A minibinder and its variants against an ArnR1-like winged helix-turn-helix protein

The target was an ArnR1-like winged helix-turn-helix domain-containing protein from a Nitrososphaerota archaeon, or possibly one domain of it.

Target sequence: MLLPLEVCREVQSIPVRQGRTRRSYYEIAALIVSAASPERKTRLMYASRLNLDVLNKYLKSLIDNGLLTDDKASRTFKATPKGLQYLKAFQDYVAARQLFREKEKVMRSFLN

Starting design, an 87-residue minibinder: PSLNEILASWKVDQAEEIKKVLKDSPRLTKIVNDLIAVLKQPGVSKRQILRGLEKLDKVLDSHMHEVIVKFNGEEGVKEMEKIAANQ

All structures and binding changes described here were computed, and none was checked by experiment.

The starting design met the target mainly through helices 1, 3 and 4. Helix 1 lay along the target's helical stretch from D92 to M107. Helix 3 ran from the target's L111 past F100 and R97 to an aromatic patch formed by Y25, Y26, Y86, F90 and Y93. Helix 4 rested on the target's Y25, K57, Y58 and L62. Each variant was built on and compared with the best design so far, called the incumbent.

1. F71E replaced a helix 3 phenylalanine that lay against the target's L67, K82, Q85 and Y86 and hydrogen-bonded to K82 through its backbone. The substitution was predicted to render the binder less sticky toward the target and was dropped. No reliable pose emerged, but a carboxylate would probably be costly to bury where the ring had been.

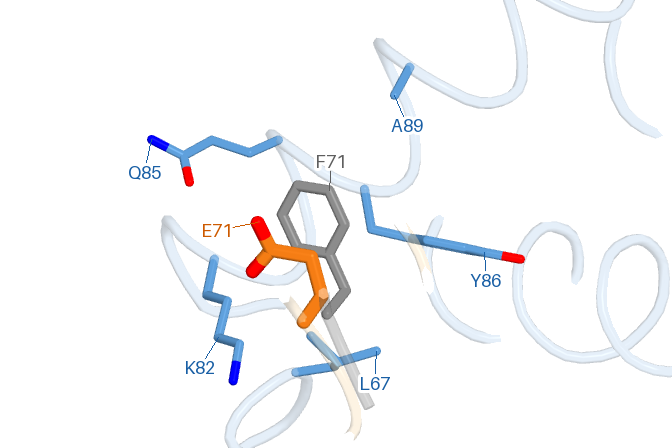
F71E is shown with the old side chain in gray, the new one in orange, and target residues L67, K82, Q85, Y86 and A89 in blue. Only one of the repeated predictions is pictured each time, with dashes for its possible hydrogen bonds; the text follows the consensus of the predictions, so the two can differ.

2. F71K put lysine in place of the same ring, beside the target's K82 and Y86. It was expected to lower affinity and was set aside. The complex could not be modelled with confidence. Since both charges fared poorly, loss of the ring's packing was a likely common cause.

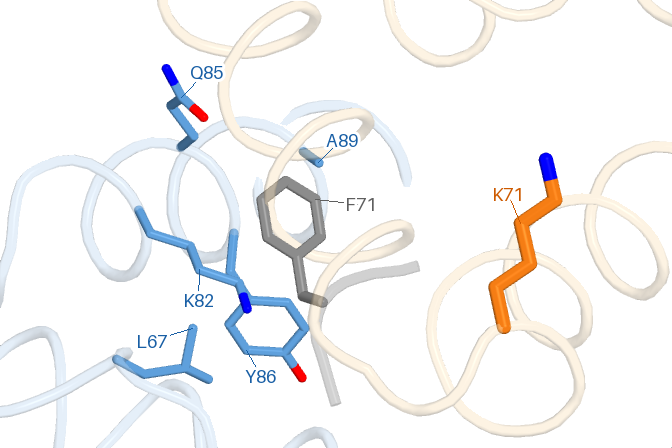
F71K is laid onto the earlier design's pose, near target residues L67, K82, Q85 and Y86.

3. D61L and E81W came together. The binder's D61, on helix 3, had a hydrogen bond to the target's Y93 and a salt bridge to R97, while E81, on helix 4, touched the target's Y25. Were the binder to take on both, the predicted result would be a loss of binding, so neither was kept. The pose was uncertain, and neither substitution could be blamed alone.

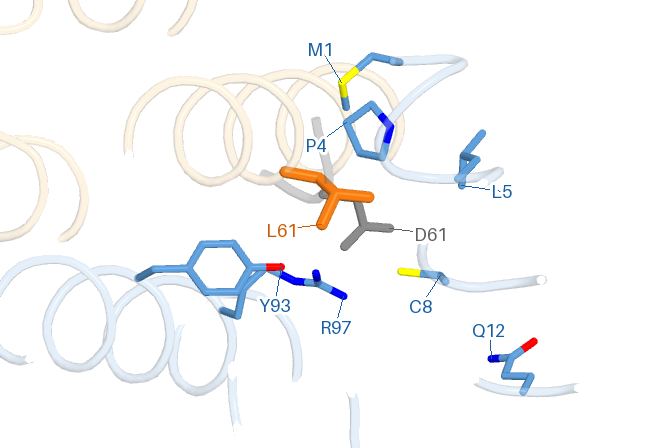
D61L is shown with target residues including Y93 and R97.

4. M64S shortened a helix 3 methionine nestled among the target's Y26, Y86, F90 and Y93. The variant was computed to be less sticky and was discarded. It gave no dependable pose, though a small polar serine would plausibly leave this aromatic pocket unfilled.

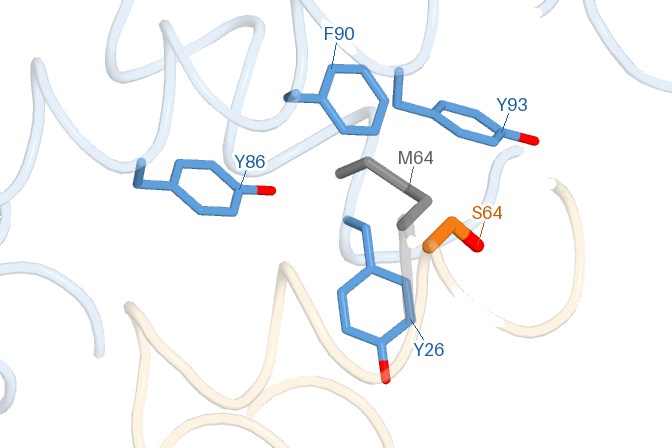
M64S is shown among target residues Y26, Y86, F90 and Y93.

5. L50D and F71Q changed opposite ends of helix 3, where L50 touched the target's R108 and L111 and F71 occupied its site by the target's Y86. The pair was expected to lower affinity and was not retained. The binder could not be placed reliably. Both substitutions traded hydrophobic surface for polar groups, so either or both could have been responsible.

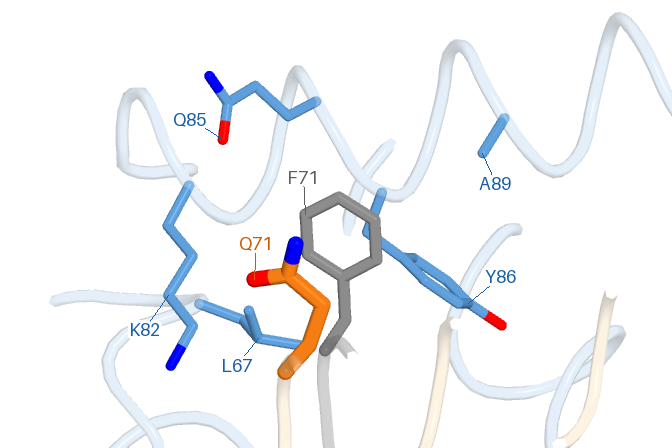
F71Q is shown with target residues L67, K82, Q85 and Y86.

6. D57K reversed the charge of a helix 3 aspartate that formed a salt bridge with the target's R97, touched F100 and sat near the like-charged E104. With this substitution, the predicted result was essentially no change in binding, and the incumbent stayed. The lysine lay against R97 and F100. Relief from the repulsion by E104 may have offset the lost salt bridge.

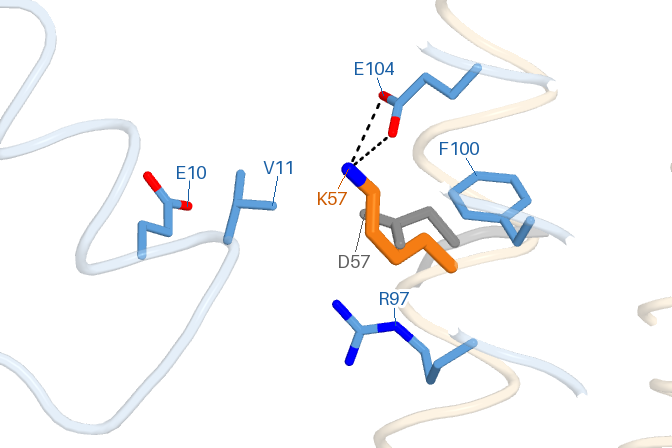
D57K is shown with target residues R97, F100 and E104.

7. V67F enlarged a helix 3 valine that touched the target's Y86. In the prediction it made the binder less sticky, so valine remained. There was no trustworthy pose to inspect, but the ring may have been too bulky for the space.

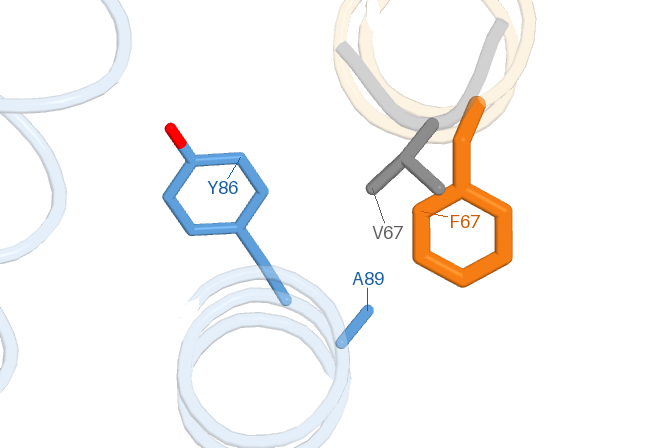
V67F is shown beside target residues Y86 and A89.

8. N72F replaced a helix 3 asparagine that only grazed the target's L62, N65 and L67. It was expected to raise affinity greatly, and this variant became the incumbent. The phenylalanine settled against those residues and reached Y86, probably filling a largely hydrophobic hollow that asparagine had left open. Elsewhere, the binder's M80 shifted from the target's L62 to Y58, and its D57 no longer sat close to the target's E104.

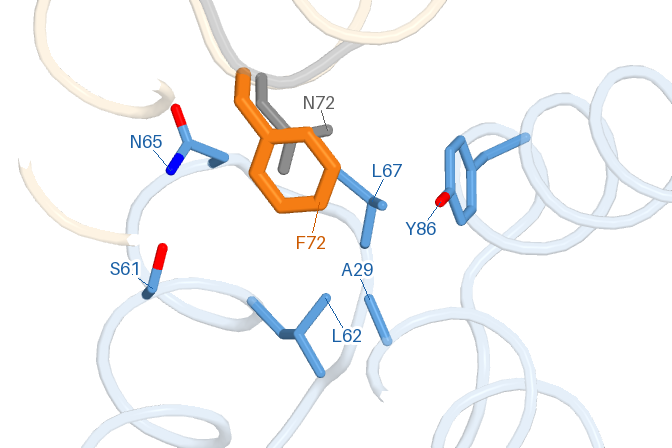
N72F is shown with target residues L62, N65, L67 and Y86.

9. L60E put a charge in place of a helix 3 leucine that rested on the target's R97 and F100. Were the binder to adopt it, a loss of binding would be expected, and it was rejected. The glutamate merely brushed the target's R17 and Y93. The binder's D57 also lost its hold on R97 and F100, and its V67 left the target's Y86, suggesting that a charge here unsettled a longer stretch of the helix.

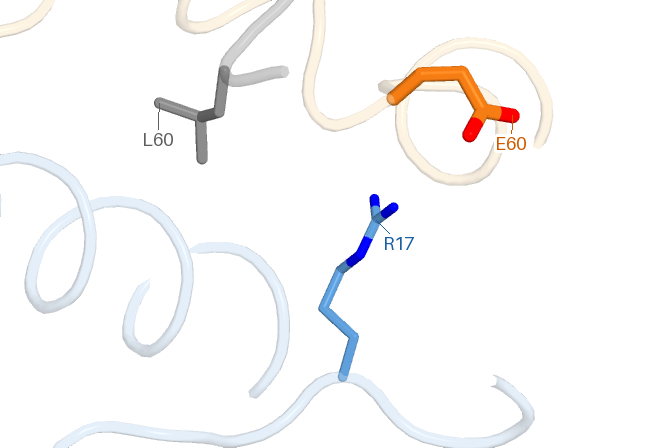
L60E is shown near the target's R17, with the old binder laid onto the new pose.

10. L22M exchanged a helix 1 leucine that touched the target's A96. It left the binder about as sticky in the prediction and was not carried forward. Methionine also reached the target's D92 and Y93, but the added contact brought no evident benefit.

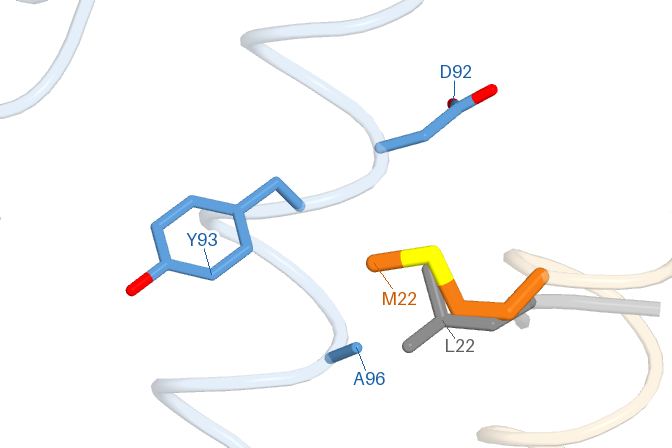
L22M is shown with target residues D92, Y93 and A96.

11. D57R replaced the aspartate that, in this incumbent, formed salt bridges with the target's R97 and R101, made a backbone hydrogen bond to R97 and touched F100. It was expected to leave affinity roughly intact, so aspartate stayed. Arginine lay against R97 and F100, bringing like charges together. Meanwhile the binder's D13 paired with the target's K103 and its Q14 met F100, which may have compensated.

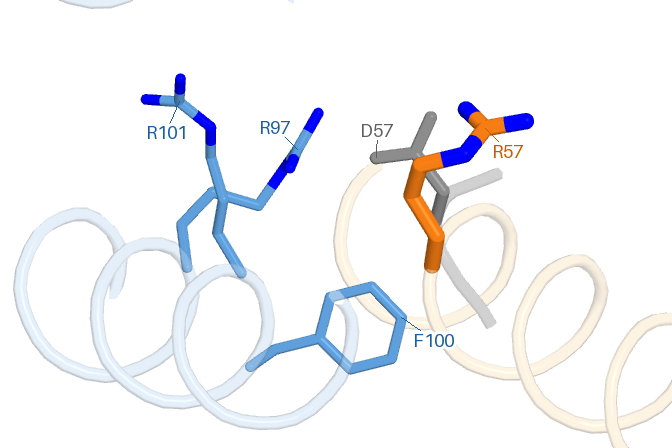
D57R is shown with target residues R97, F100 and R101.

12. I18V trimmed a helix 1 isoleucine in contact with the target's L99. Were the binder to take it on, little change in binding would be predicted, and the incumbent stood. Valine still reached L99, so the extra carbon seemed dispensable.

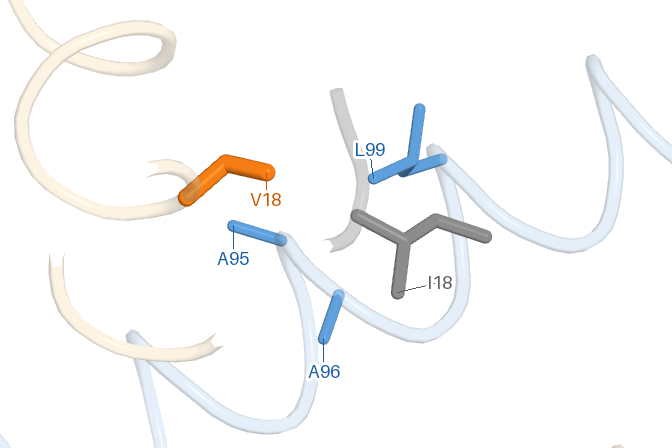
I18V is shown with target residues A95, A96 and L99, with the old binder laid onto the new pose.

13. F71L put an aliphatic side chain in place of the ring, which now touched the target's K82, Q85 and Y86. The binder was computed to be far less sticky, and phenylalanine was retained. Leucine kept the backbone hydrogen bond to K82 and the packing against K82 and Y86, but missed Q85. The binder's L50 and V67 also lost contact with the target's R108 and Y86, respectively. Hydrophobicity alone was apparently not enough at a site suited to a broad, flat ring.

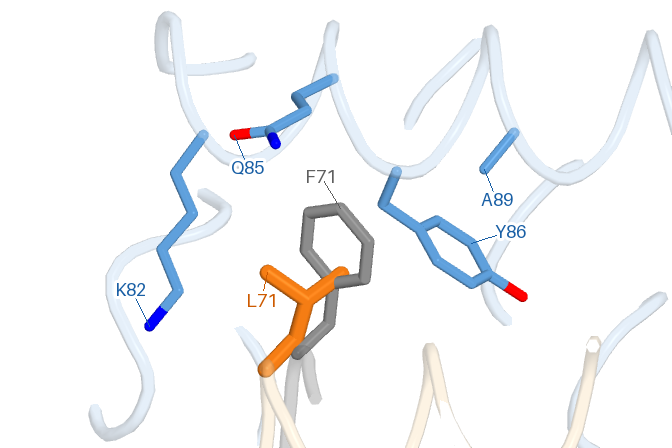
F71L is shown with target residues K82, Q85, Y86 and A89.

14. L7F and L60F enlarged two leucines, the first on helix 1 against the target's M107 and the second on helix 3 against R97 and F100. Together they were expected to leave affinity about the same, and neither was kept. F7 stayed on M107, F60 added the target's Y93 and A96, and the binder's D13 gained a salt bridge to the target's K103. Both sites seemed to have room for a ring, although opposing effects could have cancelled.

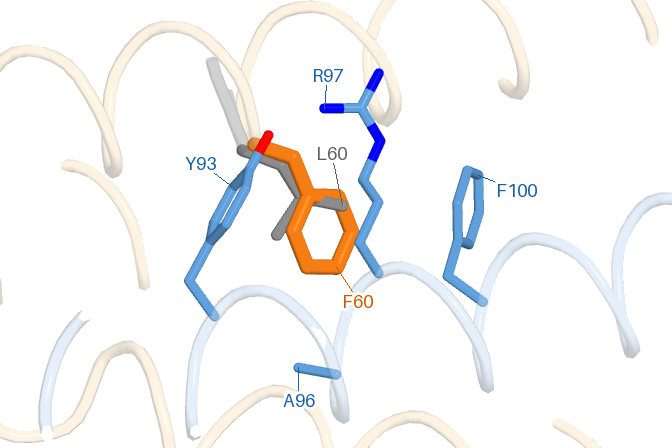
L60F is shown with target residues Y93, A96, R97 and F100.

15. Q14L and I68N replaced a helix 1 glutamine that touched the target's K103 and a helix 3 isoleucine set against its Y25, Y26 and Y86. With both in place, the predicted result was a large improvement in binding, and they joined N72F in the incumbent. L14 lay on the target's hydrophobic L99 and F100, while N68 hydrogen-bonded to Y25 and Y86 and still touched Y26. The binder's V77 and M80 gained contact with the target's Y25 and S61, respectively, and F71 lost its backbone hydrogen bond. Better nonpolar burial, polar pairing with the tyrosines, or both could explain the gain, as neither substitution was tried alone.

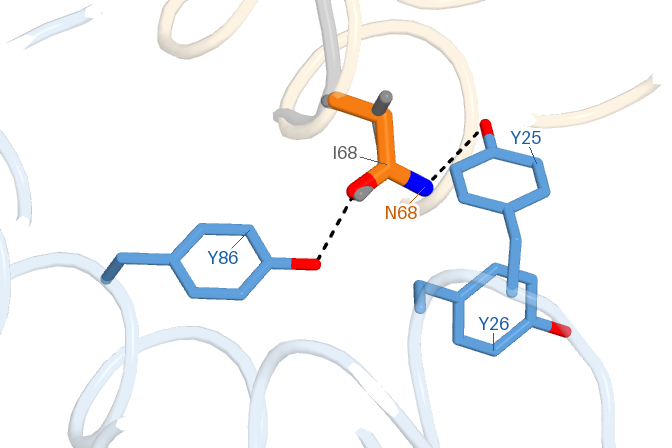
I68N is shown with target residues Y25, Y26 and Y86.

16. K11F replaced a helix 1 lysine that had no consistent contact with the target. It was predicted to render the binder much stickier and was added to the incumbent. The ring only skimmed the target's M107, too little to explain the gain. An indirect effect on packing was possible: the binder's W10 moved from the target's K103 to F110, and its I18 reached F100. However, the binder's K46 lost a hydrogen bond to the target's L111 backbone, its I49 left M107, and its D57 again approached E104.

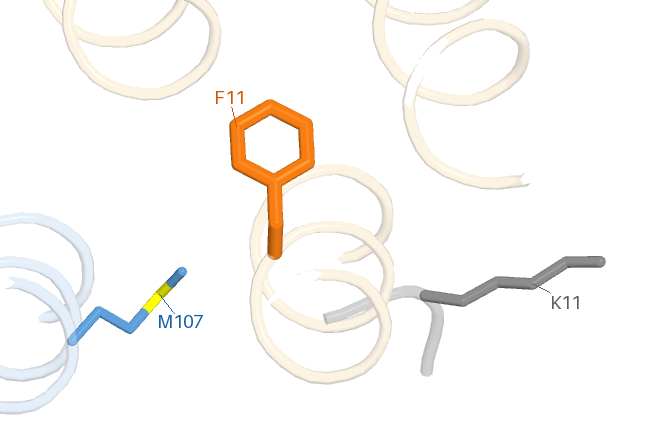
K11F is shown near the target's M107, with the old binder laid onto the new pose.

17. D57E lengthened the aspartate that held the target's R97 by a salt bridge and a backbone hydrogen bond, touched F100 and lay near E104. It was expected to leave affinity much as it was and was not adopted. Glutamate lost the backbone bond but kept the salt bridge, the F100 contact and the nearby like charge. As with lysine and arginine, the position appeared tolerant.

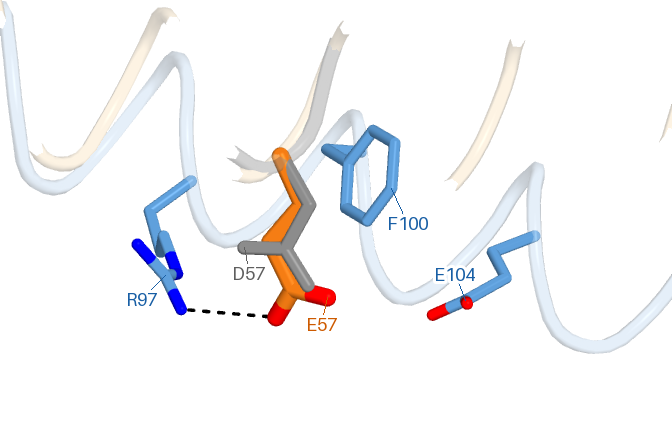
D57E is shown with target residues R97, F100 and E104.

The best design was variant 16, carrying K11F, Q14L, I68N and N72F. Its interface was modelled with confidence, and it was predicted to bind far better than the start.

Final sequence: PSLNEILASWFVDLAEEIKKVLKDSPRLTKIVNDLIAVLKQPGVSKRQILRGLEKLDKVLDSHMHEVNVKFFGEEGVKEMEKIAANQ

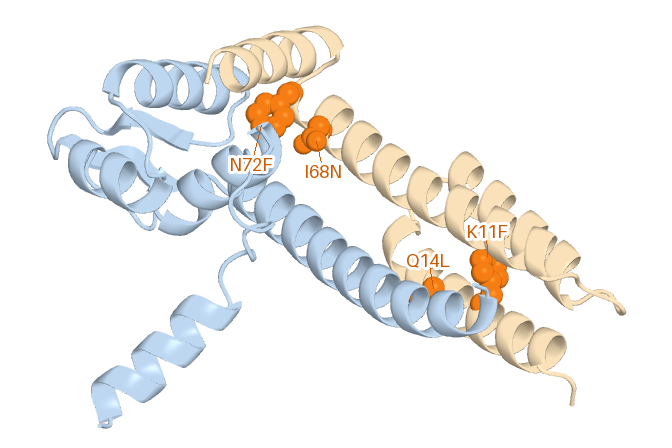
The whole final complex is shown with the target in pale blue, the binder in pale orange, and the side chains that differ from the start as orange spheres.

For this target, the predictions favored a close fit between the end of helix 3 and the surface around the target's Y86. That meant phenylalanines at binder positions 71 and 72, methionine at 64 in the aromatic pocket, and a compact valine at 67. Near the target's F100, they favored a hydrophobic residue at binder position 60. Leucine at 14 and a hydrogen-bonding asparagine at 68 were favored as a pair, and phenylalanine at 11 helped for reasons that remained unclear. Position 57 accepted either charge, and 18 and 22 tolerated conservative changes. The predictions argued against a charge or even leucine at 71, glutamate at 60, serine at 64 and a bulky ring at 67.